# Binder swaps against a WG repeat protein

The target is a WG repeat protein from Sphingobacteriaceae.

Target sequence: MNENQFVFSNGYTLTFDHPVGQHLIVDDVIIIRLTIPPKEKYDQNVFAFSTSGDFLWRIPRVPLFYEGDDCPYIGLDNHKNGHITLFNWCDTAVIVDAQTGQIIDKYNSK

Starting binder sequence: SRAAEIRAEFAEILAEARRLARELGFPGAHMEFLRILAASGPTEQNLAILREIRDILRDRREEQRERRHRGHGHHHHH

The predicted pose of the binder on its target:
Amino acid sequence: MNENQFVFSNGYTLTFDHPVGQHLIVDDVIIIRLTIPPKEKYDQNVFAFSTSGDFLWRIPRVPLFYEGDDCPYIGLDNHKNGHITLFNWCDTAVIVDAQTGQIIDKYNSK
Amino acid sequence: SRAAEIRAEFAEILAEARRLARELGFPGAHMEFLRILAASGPTEQNLAILREIRDILRDRREEQRERRHRGHGHHHHH
């Protein structure tokens, strides 16, 4: 299995340009976060797919509170009410709707 | 057993990641997500994520050390 691949339950295999670092399943949506090397500028490393592998959304660019508008996400957490929290390593947490990727809120994680 | 090995490594890496984050002055997002991983528990996926975070923090500490050796005057990254 290539670390850049995700295999959906129907056997469909999707290959990314970076390793899959984490995934979550929220109400039949698969949220995938790619692992970005420390010095690479890549800030839209979160994608969502149906359980069949159909593309749904990619995290849009979000102005951050601190340094660098190109900081990748380092973590995903299931929130409430079909939302997820995305942790950016430049001190921003972003809450999105799992179905649409719409930005609900962002906050400083201090 | 495999489960015991995962628990032991998870605890070790979590402690290191917390120390690195405090040393580097990185505030909230790293500490909040580390707390979430700790509460979620030592699964294979969580261990892999924790290693990823530790590696990022180690790289940042090495970069800070290099700036201190090469830079005019020493300074701390905050």

All structures here are computed models of binder and target, and all outcomes are predictions, not measurements.

## p.Phe33Leu

Rank p.Phe33Leu against the current lead, the starting binder: which binds more strongly?

Prediction: The lead is expected to bind more strongly. In the binder's helix 2, Phe33 rests against target Gly75 and Phe87. Leucine keeps both contacts and adds target Ile74, so the aromatic ring's shape may matter more than simply touching these residues.

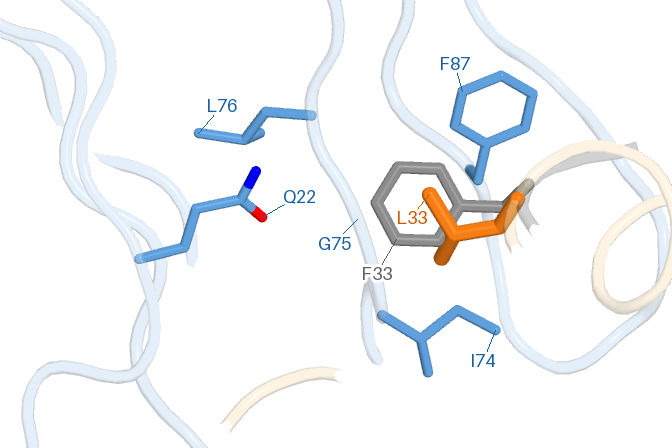
p.Phe33Leu near target Ile74, Gly75 and Phe87, with the old side chain gray, the new one orange and target residues blue. Dashes in these pictures mark polar contacts in a single prediction; the text counts only contacts that most of the models share.

## p.Glu32Pro + p.Phe33Asp + p.Asp59Gly + p.Arg60Ser

What's the binding verdict on these swaps?

Prediction: Unfavorable, with far weaker computed binding. The variant cannot be placed reliably. In the lead, the replaced residues meet target Gly75, Phe87 and Tyr107 from helix 2, and Pro38, Lys39 and Trp89 from helix 3. Proline and glycine may destabilize those helices, while aspartate brings charge to a nonpolar patch.

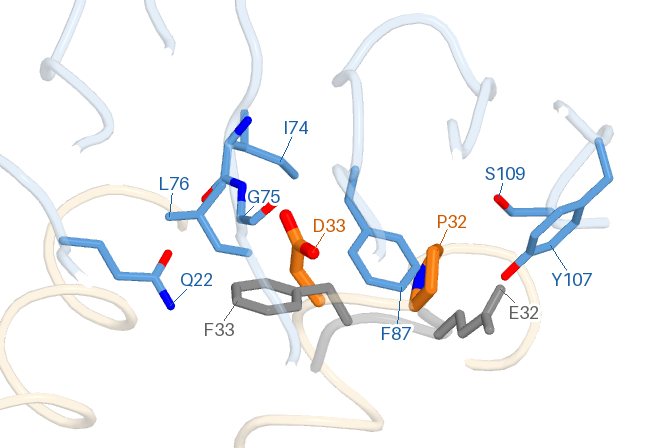
p.Phe33Asp + p.Glu32Pro overlaid on the lead's pose, near target Gly75, Phe87 and Tyr107.

## p.Gly28Glu + p.Ala29Leu + p.Phe33Val + p.Asp59Thr

Is this variant a worse binder than the current lead?

Prediction: Yes, it is modelled to bind far worse. No dependable arrangement emerges. The swaps endanger backbone hydrogen bonds from binder Gly28 and Ala29 to target Asp91, and remove both the Phe33 ring and Asp59's salt bridge to target Lys39. No single cause can be isolated.

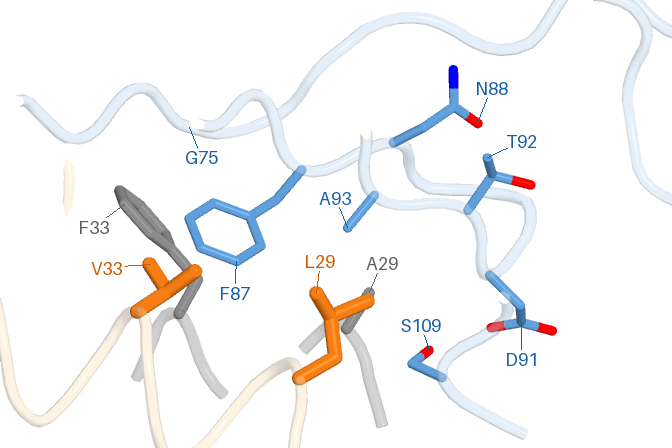
p.Ala29Leu + p.Phe33Val near target Gly75, Phe87 and Asp91.

## p.Glu52Met

So if I introduce p.Glu52Met, does binding go down?

Prediction: Yes, predicted binding drops sharply. Binder Glu52, in helix 3, forms a salt bridge with target Arg33 and a hydrogen bond with target Thr35. Uncharged methionine cannot reproduce that pairing, which probably explains why the variant finds no settled position.

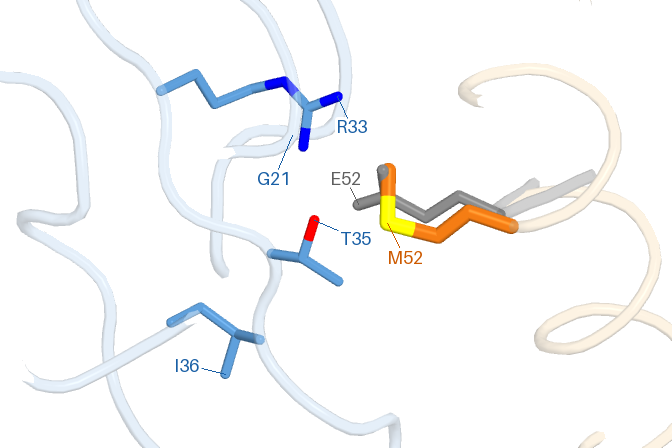
p.Glu52Met overlaid on the lead's pose, near target Arg33 and Thr35.

## p.Ala29Tyr + p.Gln45Phe

Following these swaps, how does the binder compare with the current lead?

Prediction: It is expected to bind far worse. Binder Ala29 lies against target Asp91, while Gln45 in helix 3 grazes target Gln22 and His23. A large ring could crowd either site, though the variant's placement is too uncertain to tell.

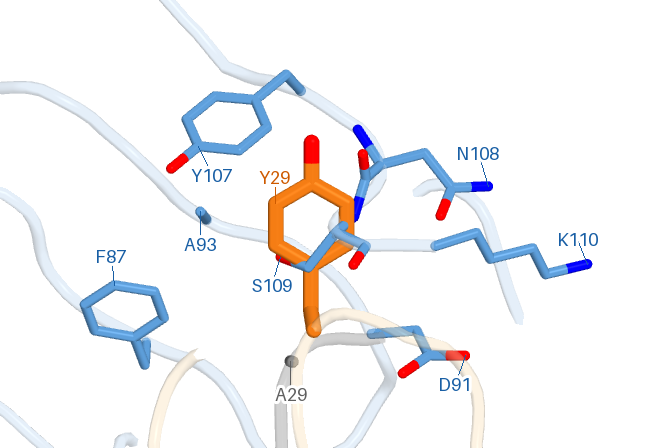
p.Ala29Tyr overlaid on the lead's pose, near target Phe87, Asp91 and Tyr107.

## p.Ala29His + p.Ile36Phe

Rank this pair against the current lead: which binds more strongly?

Prediction: The lead, by a wide computed margin. Both swaps enlarge helix 2 residues: Ala29 beside target Asp91, and the binder's Ile36 against target Asp77 and Phe87. Crowding is again plausible, but there is no trustworthy pose to confirm it.

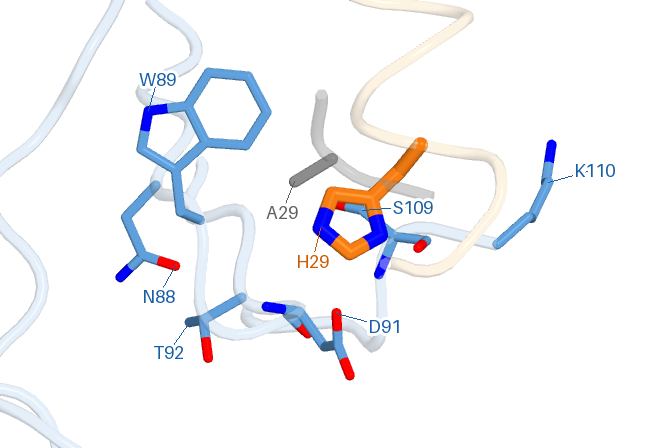
p.Ala29His near target Trp89, Asp91 and Thr92.

## p.Glu32Arg

What's the binding verdict on p.Glu32Arg?

Prediction: Unfavorable, with weaker modelled binding. Arginine still touches target Phe87 but loses glutamate's packing and hydrogen bond with target Tyr107. A new backbone hydrogen bond between binder Ala29 and target Ser109 apparently fails to compensate.

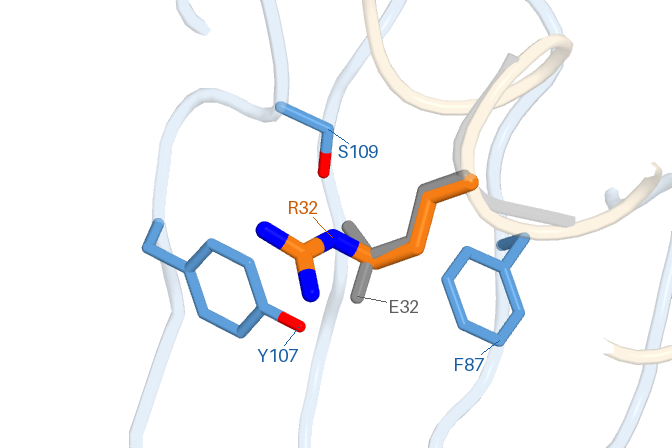
p.Glu32Arg near target Phe87, Tyr107 and Ser109.

## p.Ile56Leu

Is the binder worse than the current lead after p.Ile56Leu?

Prediction: No, it is expected to bind better. Binder Ile56, in helix 3, only brushes target Pro38 and Ile74. Leucine, which branches farther from the backbone, settles against target Pro38 and Trp89. That fit seems to outweigh a lost backbone hydrogen bond from binder Ala29 to target Asp91. This variant becomes the lead.

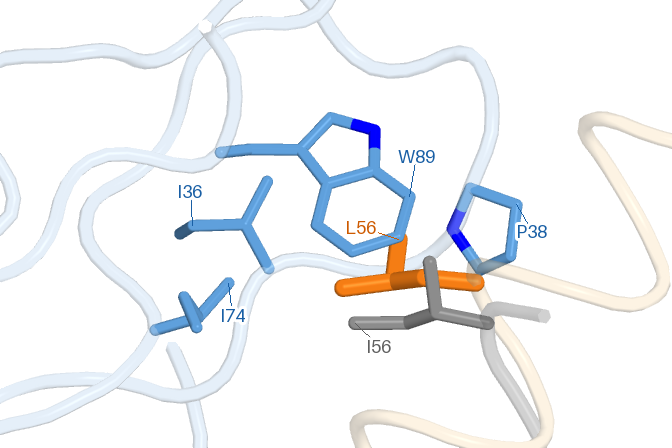
p.Ile56Leu near target Pro38, Ile74 and Trp89.

## p.Ile53Ala

So if I introduce p.Ile53Ala, does binding go down?

Prediction: Yes, computed binding falls steeply. In helix 3, binder Ile53 leans on target Ile74, whereas alanine makes no lasting contact. Binder Ala29 and His30 gain backbone hydrogen bonds to target Asp91, yet the missing nonpolar bulk appears to matter more.

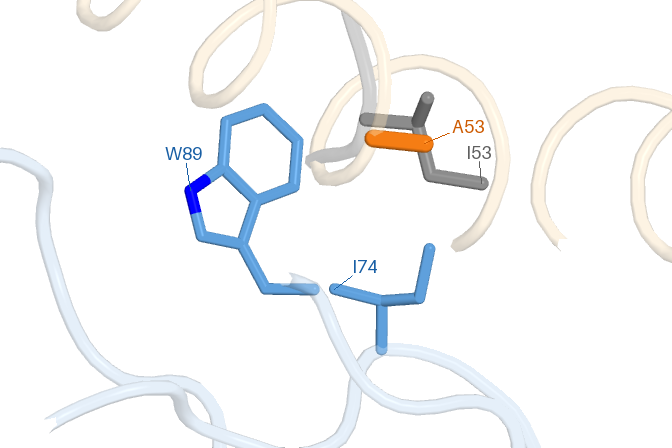
p.Ile53Ala near target Ile74 and Trp89.

## p.Pro27Arg + p.Ile53Leu

Following these swaps, how does the binder compare with the current lead?

Prediction: It is modelled to bind comparably. Binder Leu53 only skims target Ile74 and Trp89, but may preserve bulk that alanine lacked. Loop residue 27 trades a faint contact with target Lys110 for one with Asp91. Despite added contacts from binder Phe26 and Ala29, the lead stays unchanged.

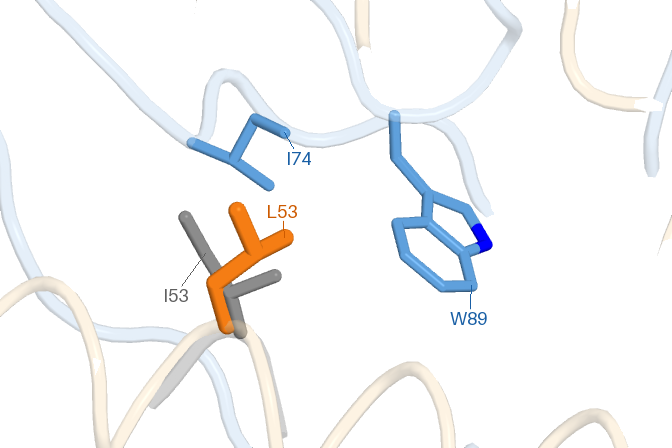
p.Ile53Leu near target Ile74 and Trp89.

## p.His30Arg + p.Leu56His

Rank this pair against the current lead: which binds more strongly?

Prediction: The variant appears stronger in the model. In helix 2, binder His30 lies against target Trp89, whereas Arg30 forms a salt bridge with target Asp91. Binder His56 keeps leucine's contacts with target Pro38 and Trp89 and adds a hydrogen bond to the backbone of target Ile36. Either polar gain could be responsible, and both swaps carry forward.

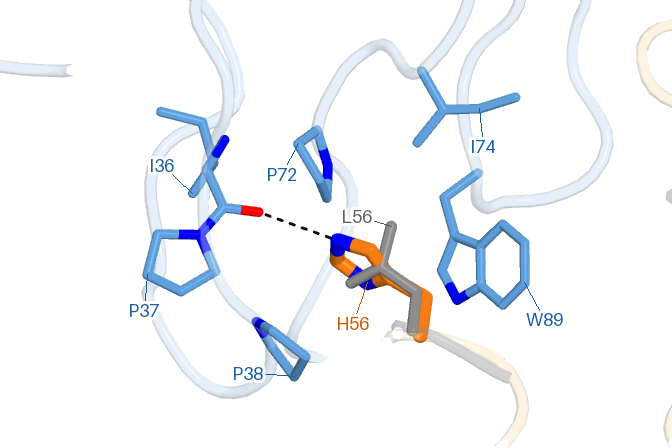
p.Leu56His near target Ile36, Pro38 and Trp89.

## p.Arg7Ala + p.Ile49Thr

What's the binding verdict on these swaps?

Prediction: Indifferent, with no real change expected. Binder position 7, in helix 1, makes no steady contact either way. In helix 3, threonine replaces Ile49's packing against target Gln22 with several glancing contacts, suggesting a tolerant site. Neither swap is kept.

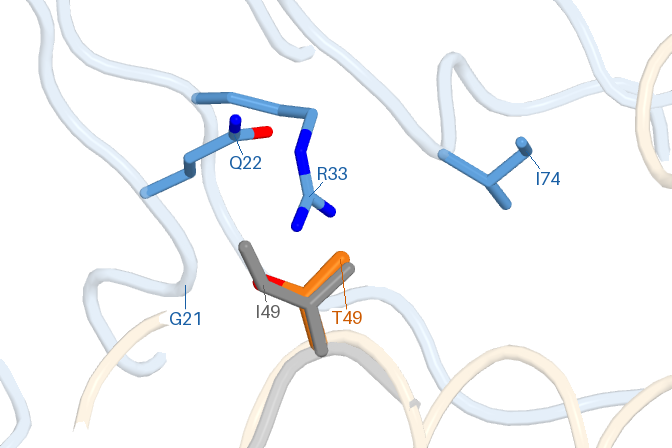
p.Ile49Thr near target Gly21, Gln22, Arg33 and Ile74.

## p.Arg30Lys + p.Phe33Tyr + p.Ile36Asn + p.Glu52Leu

Is this variant a worse binder than the current lead?

Prediction: Yes, its computed binding is far worse. It has no reliable pose. Losing binder Glu52's salt bridge to target Arg33 could suffice, judging by p.Glu52Met. Added polarity at binder positions 33 and 36 may also suit target Phe87 poorly, while Lys30 at least retains a positive charge.

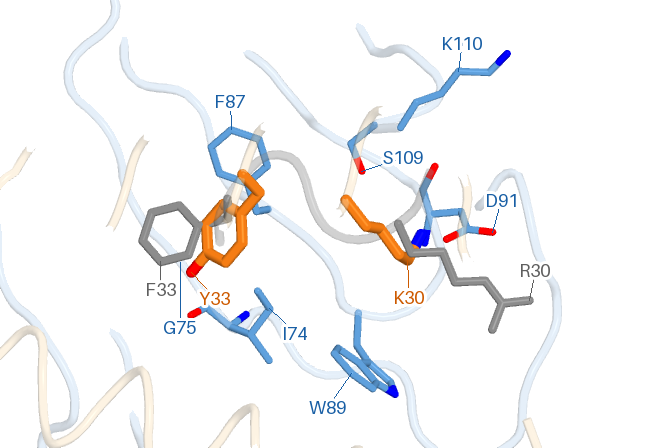
p.Phe33Tyr + p.Arg30Lys overlaid on the lead's pose, near target Phe87, Trp89 and Asp91.

## p.Arg35Lys + p.His56Tyr + p.Asp59Ala + p.His78Ala

So if I introduce these swaps, does binding go down?

Prediction: Yes, modelled binding drops. Binder Tyr56 keeps histidine's contacts and adds target Pro72 and Ile74, while binder positions 35 and 78 stay out of steady contact. However, Ala59 loses the salt bridge to target Lys39, and binder Gln45 stops packing against target Gln22. These losses may outweigh the gains, so tyrosine's own effect is unresolved.

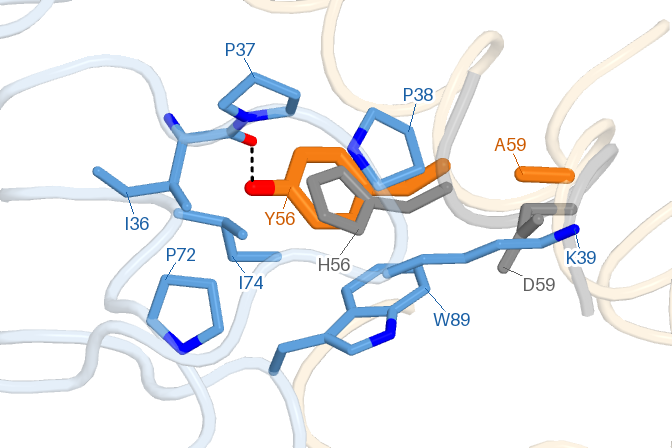
p.His56Tyr + p.Asp59Ala near target Pro38, Lys39 and Trp89.

## p.Glu32Tyr + p.His56Ile + p.Leu57Tyr + p.His78Val

Following these swaps, how does the binder compare with the current lead?

Prediction: It is expected to bind far worse. Its placement is uncertain, but the swaps remove the side chains that hydrogen-bond to target Tyr107 and the target Ile36 backbone. Enlarging binder Leu57, in helix 3, may also spoil its fit against target Trp89.

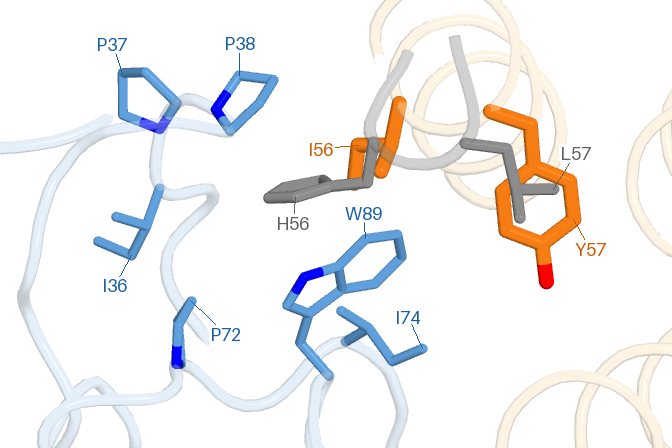
p.His56Ile + p.Leu57Tyr near target Ile36, Pro38 and Trp89.

## p.Glu32Thr + p.Phe33Gln + p.Glu52Gln + p.Arg60Phe

Rank this variant against the current lead: which binds more strongly?

Prediction: The lead is computed to be far stronger. The variant finds no convincing pose. Binder Arg60 only grazes target Trp89 in this lead, so likelier causes are the loss of Glu32's hydrogen bond, Phe33's ring and Glu52's charge.

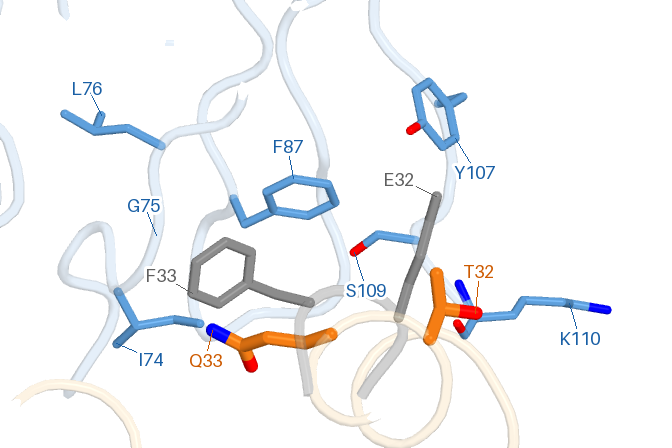
p.Phe33Gln + p.Glu32Thr overlaid on the lead's pose, near target Gly75, Phe87 and Tyr107.

## p.Ala29Pro + p.Met31Ala + p.Asp55Ala + p.Glu63Asp

What's the binding verdict on these swaps?

Prediction: Favorable, with stronger predicted binding. Binder Ala29 contacts target Lys110, whereas Pro29 nestles among target Phe87, Asp91, Thr92, Ala93, Tyr107 and Asn108. Proline suits the start of a helix, and its compact ring may fit where larger side chains cannot.

Binder Ala31 gives up only faint contacts, and Arg30 gains packing and a hydrogen bond with target Trp89. In helix 3, Ala55 closes onto target Pro38 and Asp63 gains a salt bridge to target Lys39. Credit cannot be divided, and all four swaps join the lead.

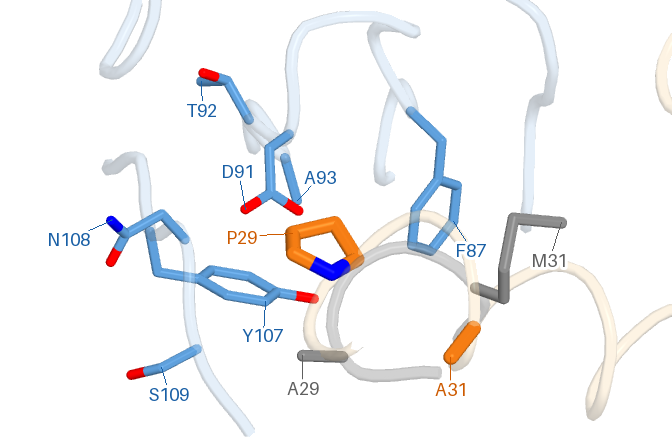
p.Ala29Pro + p.Met31Ala near target Phe87, Asp91 and Tyr107, with the old binder overlaid on the new pose.

## p.Glu32Phe + p.Arg60Met

Is the binder worse than the current lead after these swaps?

Prediction: Yes, it is expected to bind worse. Binder Phe32 keeps target Phe87 but loses Tyr107 and Lys110, and binder Phe26 and Pro29 also shed contacts. Met60 gains packing against target Trp89, apparently not enough. As with p.Glu32Arg, the missing hydrogen bond to target Tyr107 is a plausible cause.

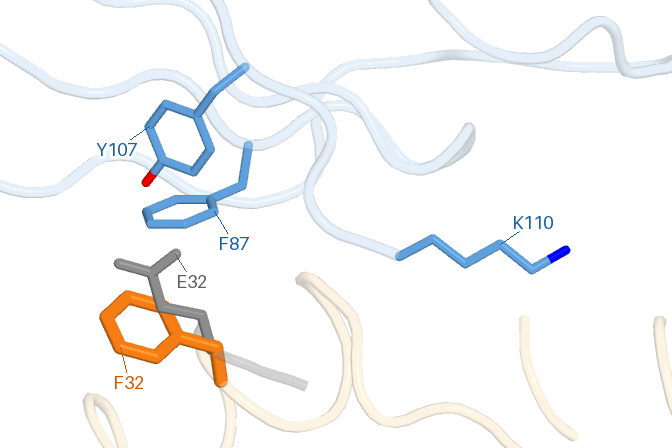
p.Glu32Phe near target Phe87, Tyr107 and Lys110.

## p.Pro27Gln

So if I introduce p.Pro27Gln, does binding go down?

Prediction: No, computed binding goes up. Binder Pro27 scarcely reaches target Asp91 and glutamine makes no lasting contact, so direct contacts don't explain the gain. A freer loop may permit the new backbone hydrogen bond from binder Arg30 to target Asp91. The swap is kept.

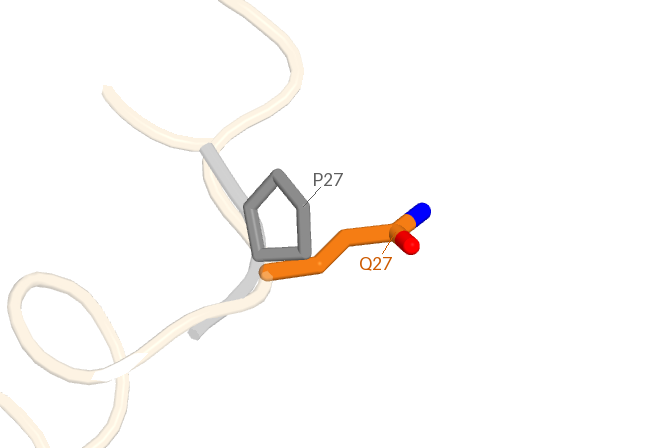
p.Pro27Gln, with no target residue close enough to draw.

## The resulting binder

The best design carries p.Pro27Gln + p.Ala29Pro + p.His30Arg + p.Met31Ala + p.Asp55Ala + p.Ile56His + p.Glu63Asp. It is predicted to bind far better than the starting binder, through a confidently modelled interface.

Final sequence: SRAAEIRAEFAEILAEARRLARELGFQGPRAEFLRILAASGPTEQNLAILREIRAHLRDRREDQRERRHRGHGHHHHH

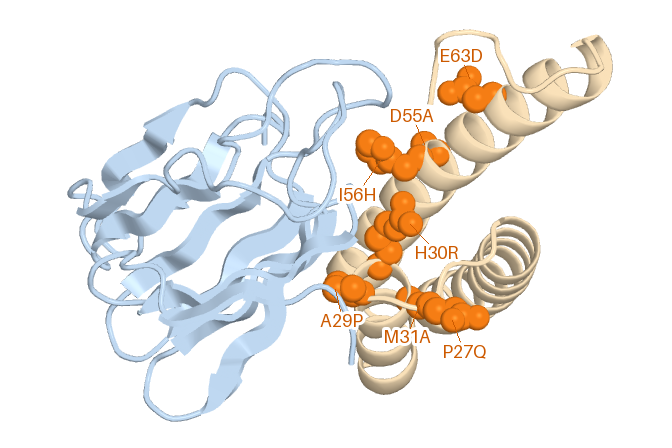
The whole final complex, with the target pale blue, the binder pale orange and side chains that differ from the start as orange spheres.

## What this target wants from a binder

Along the binder's helix 2, the predictions favor compact Pro29 among target Phe87, Asp91 and Tyr107, positive Arg30 against target Asp91, and Glu32 pairing with target Tyr107 and Lys110. Aromatic Phe33 and nonpolar Ile36 of the binder cover the patch around target Phe87. In the preceding loop, glutamine is preferred to proline at position 27.

Along helix 3, they favor acidic side chains facing positive charges: Glu52 for target Arg33, and Asp59 and Asp63 for target Lys39. Binder position 53 appears to need nonpolar bulk, Leu57 rests on target Trp89, and His56 combines packing against target Pro38 and Trp89 with a hydrogen bond to the target backbone. Support for Pro29, Arg30, Ile36, His56, Leu57, Asp59 and Asp63 in the binder comes only from combined swaps.

The predictions argue against replacing binder Glu32, Phe33 or Glu52, shrinking Ile53 to alanine and, less certainly, putting a large side chain at position 29. Extra contacts alone do not guarantee better predicted binding, especially when they come with the loss of an aromatic ring or a salt bridge.